Minibinder designs against a GIY-YIG nuclease family protein

The target is a GIY-YIG nuclease family protein from a Nitrospinota bacterium.

Target sequence: MERSGGLYVVVLSLPRPALIKVGALGKIPFGAGTYMYVGSAIAGLEQRIARHKARQGKKLRWHIDYLRQRAKWMDALTFSPDGGECALARRVVEAVEGEWAYPRFGASDCRCRGHLAHAPGSASRAISALRSLGGRELAKGGGPAPMRVE

Starting binder: QEEEEYEKEKEIFKIIFKILFKLEKEAKKNGDEELIEIIKKIFKILEYYGPDLGPKGYAEIYAQQQ

This is the structural model for those sequences.
């Protein structure tokens, strides 16, 4: 059986502006709207996406972990690994006619603008744009991570 | 420092992923289904609980799978 890896975009909705401490990045003002976090998984897309969806039962470490504590989960779409996270992030910002939410968000070892896009509009419009880029719904596959808690 | 330890953790995880892919390749070649399943479970655990390896880290590991 082949493991499922690749790129993904997590879609979150923040109903009201919030000032959120994001690890070493410090306190970041987030406007209301739709946020799209671009990432990659090596061999467990389902497990990685499940981690991002969870609010509890995880140690806050990823930049997105801190945003997820305040933002509503809307969807996650998967993409071919070709081109990498940085290229996909640029395409996402363009496709949703959005902006980079914060410089270098999710860009710990690269030199790109960041991996978190923001658009003030609805999640459904953003999701439609992501599908047009080639985003696919997560395939039904393996179960939840074995050590996941409620 | 906490930041320095987290960066070391990321490097360790990158090495672990690379080793696991090599072991999985050998297990498949040998038809060792028990080892293949163990490695699959380990990948799932690492993807859920592991650190953010960074965009370049993931790209390097993907390249090794080729």
């Amino acid at each position: 059986m082949e493991r499922s890896g690749g790129l993904y975009v997590v879609v979150l909705s923040l109903p009201r502006p919030a000032l959120i401490k994001v690890g070493a990045l410090g306190k970041i003002p987030f406007g209301a709207g739709t946020y799209m976090y671009v990432g990659s998984a090596i061999a467990g897309l389902e497990q990685r996406i499940a981690r991002h969806k969870a609010r509890q039962g995880k140690k806050l470490r990823w930049h997105i972990d801190y945003l997820r504590q305040r933002a509503k989960w809307m969807d996650a779409l998967t993409f071919s690994p070709d081109g990498g996270e940085c290229a996909l992030a640029r395409r996402v910002v363009e496709a949703v006619e959005g902006e980079w939410a914060y410089p270098r968000f999710g860009a710990s070892d690269c030199r790109c603008r960041g991996h978190l896009a923001h658009a003030p509009g609805s999640a459904s419009r953003a999701i439609s744009a992501l599908r047009s880029l080639g985003g696919r719904e997560l395939a039904k596959g393996g179960g939840p991570a074995p050590m996941r808690v409620e | 420092q906490e930041e320095e330890e987290y960066e070391k953790e990321k490097e360790i995880f990158k090495i672990i992923f690379k080793i696991l892919f090599k072991l999985e390749k050998e297990a498949k070649k040998n038809g060792d289904e028990e080892l293949i399943e163990i490695i699959k479970k380990i990948f799932k655990i690492l993807e859920y609980y592991g650190p953010d390896l960074g965009p370049k880290g993931y790209a390097e590991i993907y390249a090794q799978q080729q």

All structures are modelled and every binding outcome is a prediction drawn from them, not a measurement.

Design 1 makes the change D52M in the starting binder, which is the first reference, meaning the best design so far. Binder D52 sits in the loop between helices 2 and 3 and rests against target W62. What D52M does to predicted binding is weaken it greatly. The model finds no reliable placement for the binder. Methionine ordinarily suits an aromatic neighbour, so the contacts do not explain this.

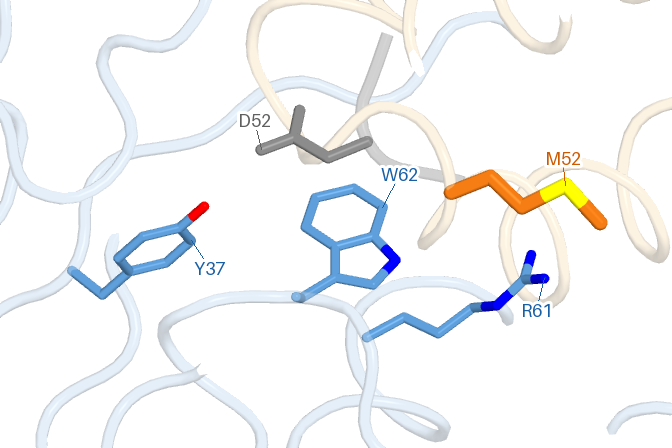
D52M overlaid on the reference pose near target Y37, R61 and W62, with the old side chain gray, the new one orange and target residues blue. Each close-up shows one of several predicted models, with close polar atoms joined by dashes; the description keeps to bonds found in a majority of the models.

Design 2 combines E9A and P55L. In helix 1, E9 forms a salt bridge with target R61; in helix 3, P55 lies against target E85, C110 and H115. In comparison to the reference, this binder shows a large loss of predicted affinity. Its pose is uncertain. Losing the charge pair or replacing the compact, rigid proline could each be responsible.

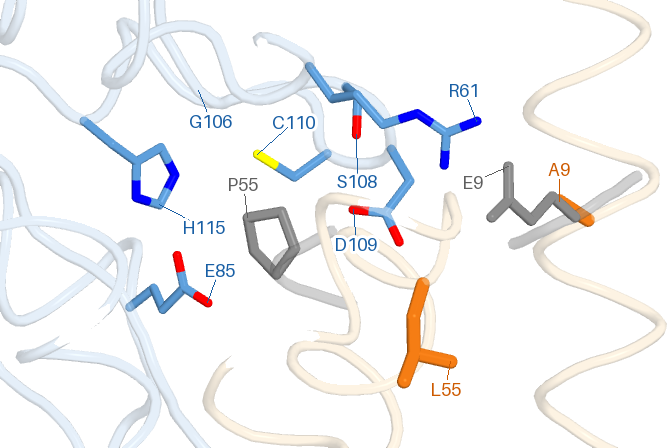
E9A and P55L overlaid on the reference pose, with target R61, E85, C110 and H115.

Design 3 carries P51W, at a loop proline that only grazes target W62. Once P51W is introduced, the binder is predicted to become much weaker. No convincing complex forms, perhaps because proline shapes the loop or because tryptophan is too bulky here.

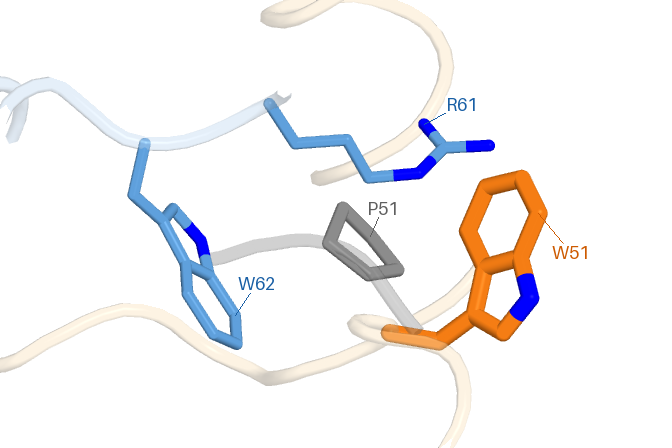
P51W beside target R61 and W62.

Design 4 pairs K28N with E47Y. K28, in helix 1, brushes target E2. E47, in helix 2, hydrogen bonds to the backbone of target I42, A43 and G44 and forms a salt bridge with target R48. K28N with E47Y: a far worse binder, by prediction. The model cannot settle on a pose. Tyrosine is the likelier cause, since it cannot reproduce the carboxylate's network, but the changes are not separated.

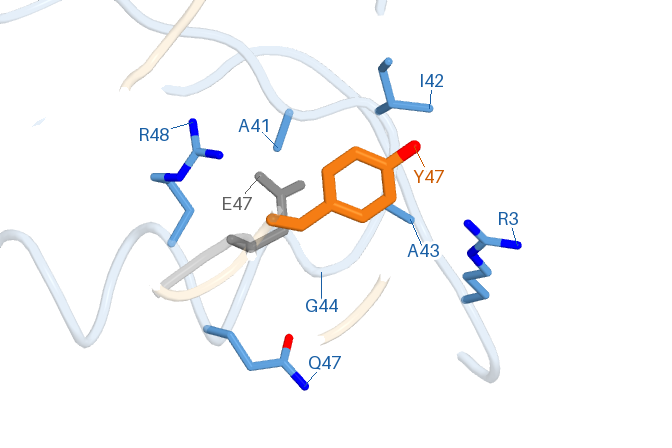
E47Y with target A41 to G44 and R48.

Design 5 makes E24T and L53R. E24, in helix 1, has no stable target contact, and loop residue L53 lightly touches target I42 and D109. Here is the call for the pair: predicted binding is sharply down. No dependable pose emerges. A long, charged arginine may fit poorly beside target I42, though E24T could contribute.

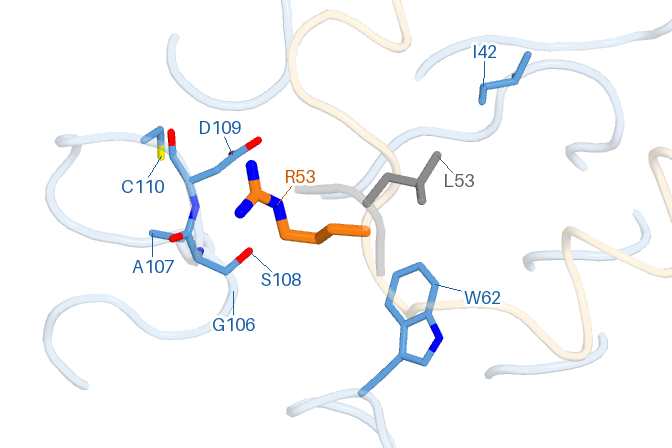
L53R overlaid on the reference pose near target I42, W62 and D109.

Design 6 combines E47Q and Y49F. E47 holds the target's 42–44 backbone and R48, while Y49, in helix 2, hydrogen bonds to the backbone of target M147. What these changes do to modelled binding is weaken it severely. The binder has no well-defined position. Both changes are nearly shape-preserving, which points to the lost charge, the lost hydroxyl or both.

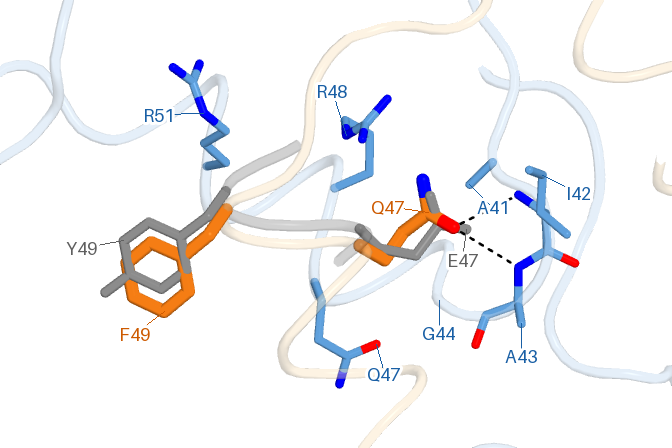
E47Q and Y49F with target A41 to G44, R48 and R51.

Design 7 carries L53I, where leucine skims target I42 and D109. In comparison to the reference, the binder shows essentially no change in predicted affinity. Isoleucine makes the same light contacts, as might be expected from a similar hydrophobic side chain. The reference keeps L53.

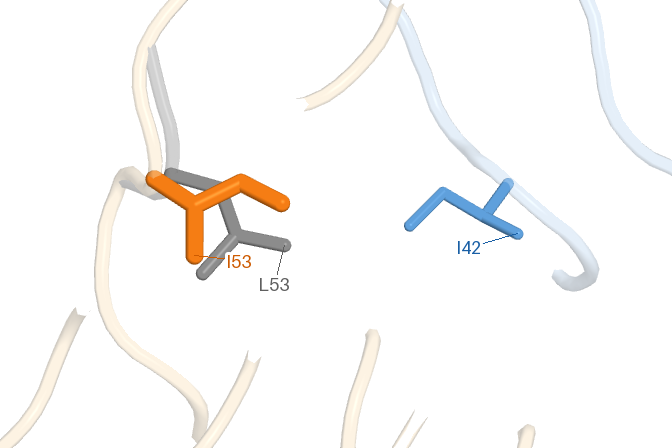
L53I beside target I42.

Design 8 makes E47Q alone, at the glutamate that links the target's 42–44 backbone and R48. Once E47Q is introduced, the binder becomes far weaker in the prediction. Again there is no trustworthy pose, so this change is enough to account for design 6. Glutamine has the same reach but cannot form the salt bridge, and its amide replaces an accepting oxygen with a donor, probably a poor match for backbone NH groups.

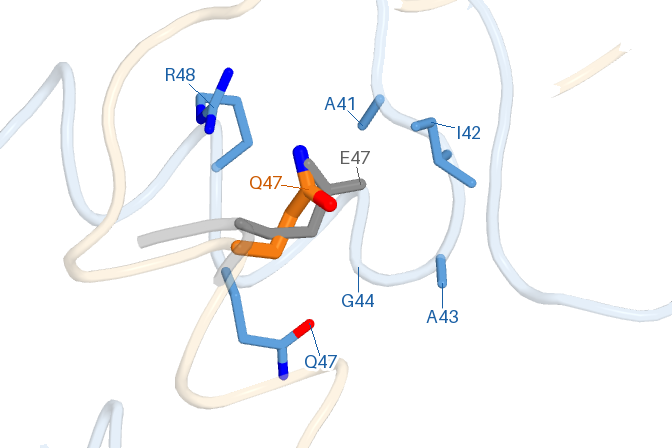
E47Q with target A41 to G44, Q47 and R48.

Design 9 pairs E24K, at a position without a lasting contact, with E47K, at the partner of target R48. E24K with E47K: a much worse predicted binder. The model cannot place it with confidence. Lysine at 47 would bring positive charge to an arginine and backbone donors, which is the probable problem.

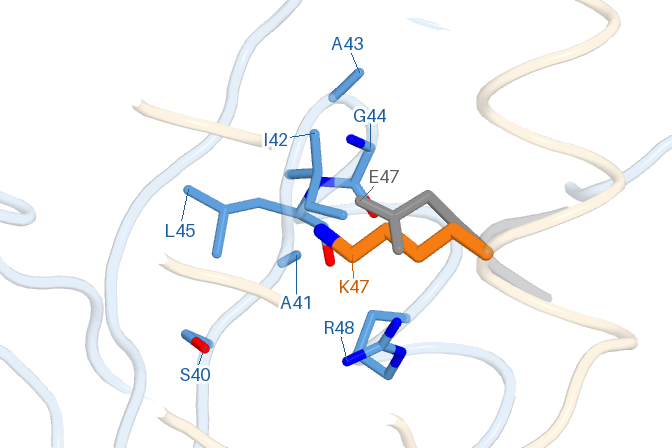
E47K overlaid on the reference pose, with target S40 to L45 and R48.

Design 10 carries F17Y, at a helix 1 ring that leans on target I42. Here is the call for F17Y: predicted binding is up. Tyrosine keeps that packing, while binder E47 loses its hydrogen bond to target G44. The hydroxyl has no evident partner, so the contacts leave the gain unexplained. This design becomes the reference.

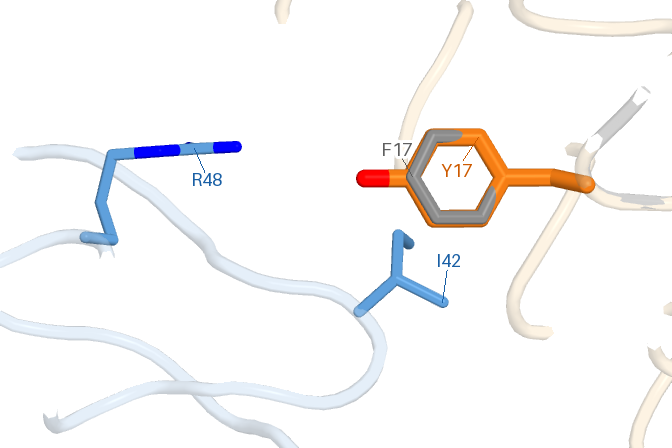
F17Y with target I42 and R48.

Design 11 combines D52M and Y62M. D52 rests on target W62. Binder Y62, in helix 3, hydrogen bonds to the backbone of target G6 and A41 and packs against target G6, I42 and P81. What the pair does to predicted binding is strengthen it, and both changes carry forward.

The pose shifts: M52 lies against target H52 and W62, and M62 touches only target I42. Binder Y6 gains a hydrogen bond to target W62 and binder E47 regains its bond to target G44, while binder Y48 and G50 lose backbone bonds to target R51 and W62, respectively. D52M alone fared badly in design 1, so its effect seems to depend on context. Possibly the smaller residue at 62 lets the binder settle where M52 fits, though Y17 is now present too.

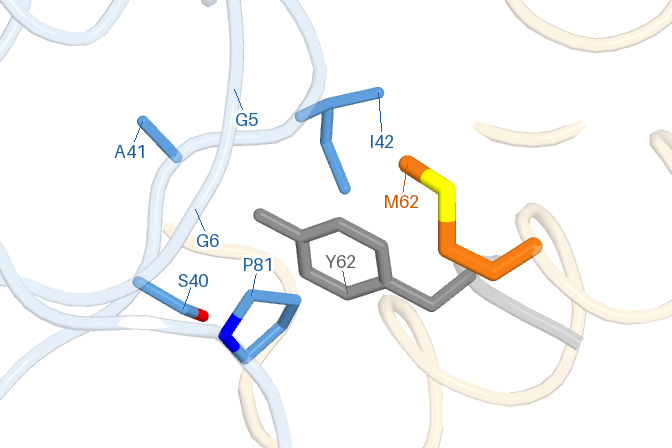
Y62M with target G6, A41, I42 and P81.

Design 12 makes F13T in helix 1 and K40I in helix 2; neither old residue contacts the target consistently. In comparison to the reference, this binder shows a gain in predicted affinity, and it becomes the new reference. T13 still has no steady contact, but I40 packs against target M1 and R3, and binder K44 gains a hydrogen bond to the backbone of target E2. Engaging the target's N-terminus is a plausible reason, although neither change is tested alone.

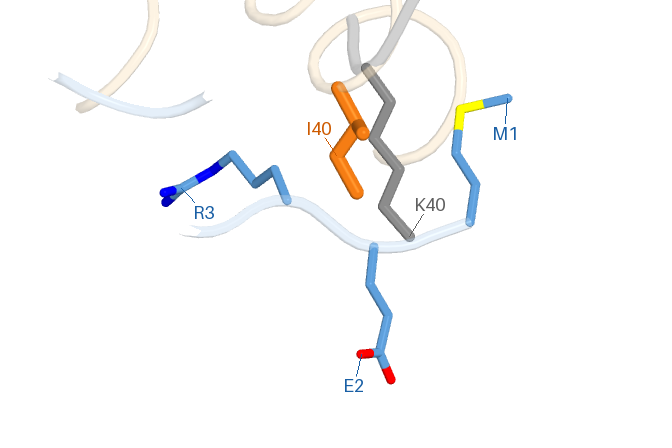
K40I with target M1, E2 and R3.

Design 13 pairs E47Y with L53Y. E47 retains its backbone bonds and salt bridge, and L53 now packs against target I42. Once both tyrosines are introduced, the binder is predicted to become far weaker. No credible pose remains. Loss of the carboxylate is again the likely cause, and a larger ring at 53 may add crowding.

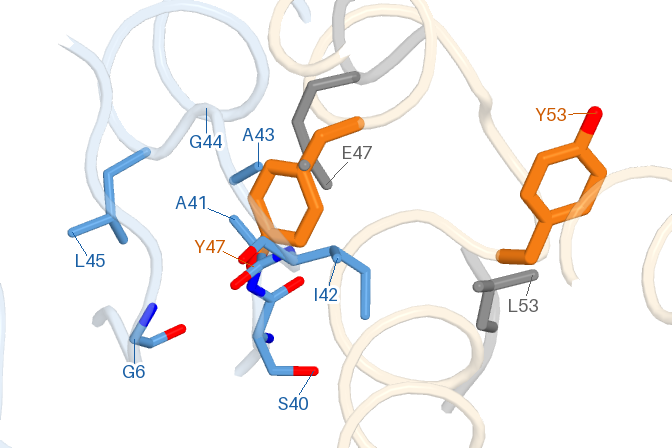
E47Y and L53Y overlaid on the reference pose, with target G6 and S40 to L45.

Design 14 makes E24D and K56I. In the current reference, E24 forms a salt bridge with target R3, and K56, in helix 3, packs on target D109 and hydrogen bonds to it through its own backbone. E24D with K56I: a worse binder in the model. D24 loses the bridge, probably for lack of reach. I56 keeps the packing without the hydrogen bond, and binder K44 lets go of target E2. Either change could carry the cost.

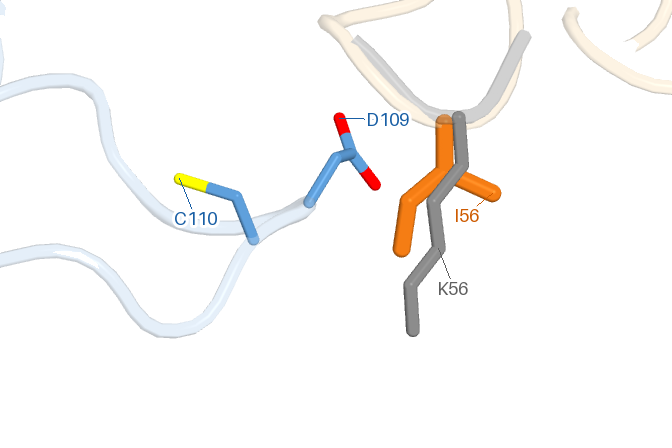
K56I with target D109 and C110.

Design 15 combines E47D and M52D. E47 binds the target's 42–44 backbone and R48, while M52 nestles against target Y37, H52 and W62. Here is the call for these changes: predicted binding is far down. D47 keeps the backbone hydrogen bonds but loses the salt bridge and some packing, and D52 touches only target W62. Binder G50 and P51 also lose their backbone bonds to target R48. Both replacements seem too short for this pose, though their shares are unknown.

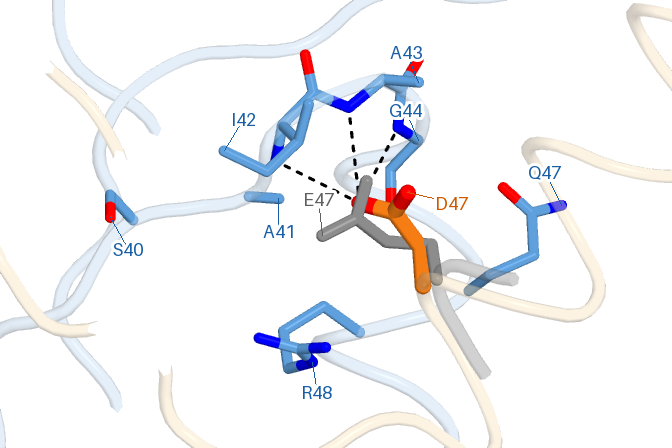
E47D with target S40 to G44, Q47 and R48.

Design 16 makes F43Y and Y58D. In helix 2, F43 packs against target R3 and A43; in helix 3, Y58 covers target S40, A41, I42 and P81. What the changes do to predicted binding is weaken it. Y43 keeps the same partners. D58 gains a hydrogen bond to target S40 but gives up target A41 and P81 and sits near the negative target E85. Lost packing and charge repulsion make Y58D the likelier cause.

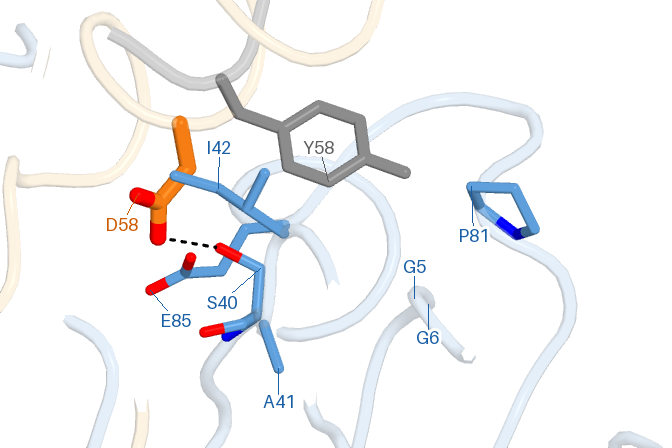
Y58D with target S40, A41, I42, P81 and E85.

Design 17 pairs E9D with I40P. E9 bridges to target R61, and I40 lies against target M1 and R3. In comparison to the reference, this binder shows a large loss of predicted affinity. Neither new residue holds a contact, and binder F43 and K44 lose target R3 and E2, respectively. Aspartate probably falls short of the arginine, while proline may distort helix 2.

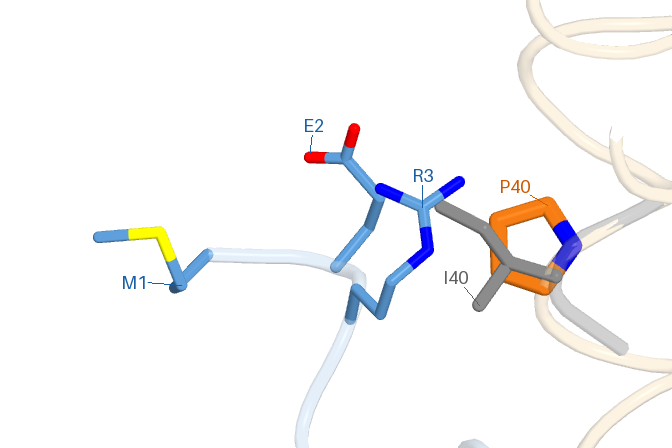
I40P with target M1, E2 and R3.

The best overall is design 12, which carries F13T, F17Y, K40I, D52M and Y62M. It is predicted to bind far better than the starting binder, with a confidently modelled interface.

Final binder: QEEEEYEKEKEITKIIYKILFKLEKEAKKNGDEELIEIIIKIFKILEYYGPMLGPKGYAEIMAQQQ

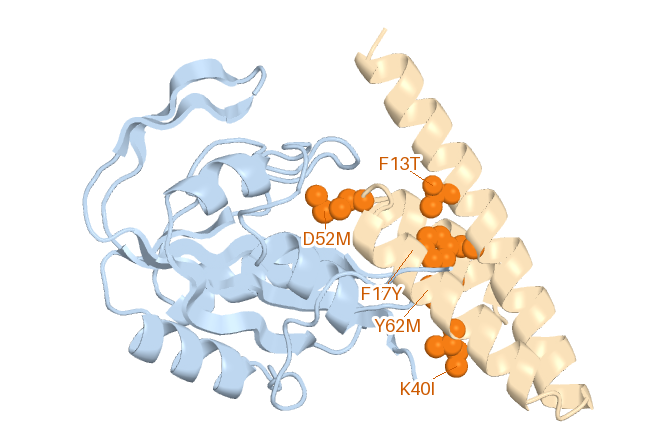
The final complex, with the target pale blue, the binder pale orange and side chains that differ from the start as orange spheres.

The predictions favor, above all, glutamate at binder position 47, with the charge and length to engage both the target's 42–44 backbone and R48. Around target I42 they favor hydrophobic and aromatic binder side chains: Y17, F21, L53, Y58, I61 and M62. Methionine at 52 suits target Y37, H52 and W62, but is favored only in designs that also have Y17 and M62.

Less certainly, since the evidence comes from paired changes, they favor isoleucine at 40 against the target's N-terminus, glutamates at 9 and 24 to reach target R61 and R3, and P55 and K56 beside target D109. They disfavor replacing E47, shortening the salt-bridging glutamates, putting tryptophan at 51 or a large polar residue at 53, placing an acid at 58 near target E85, and introducing proline at 40.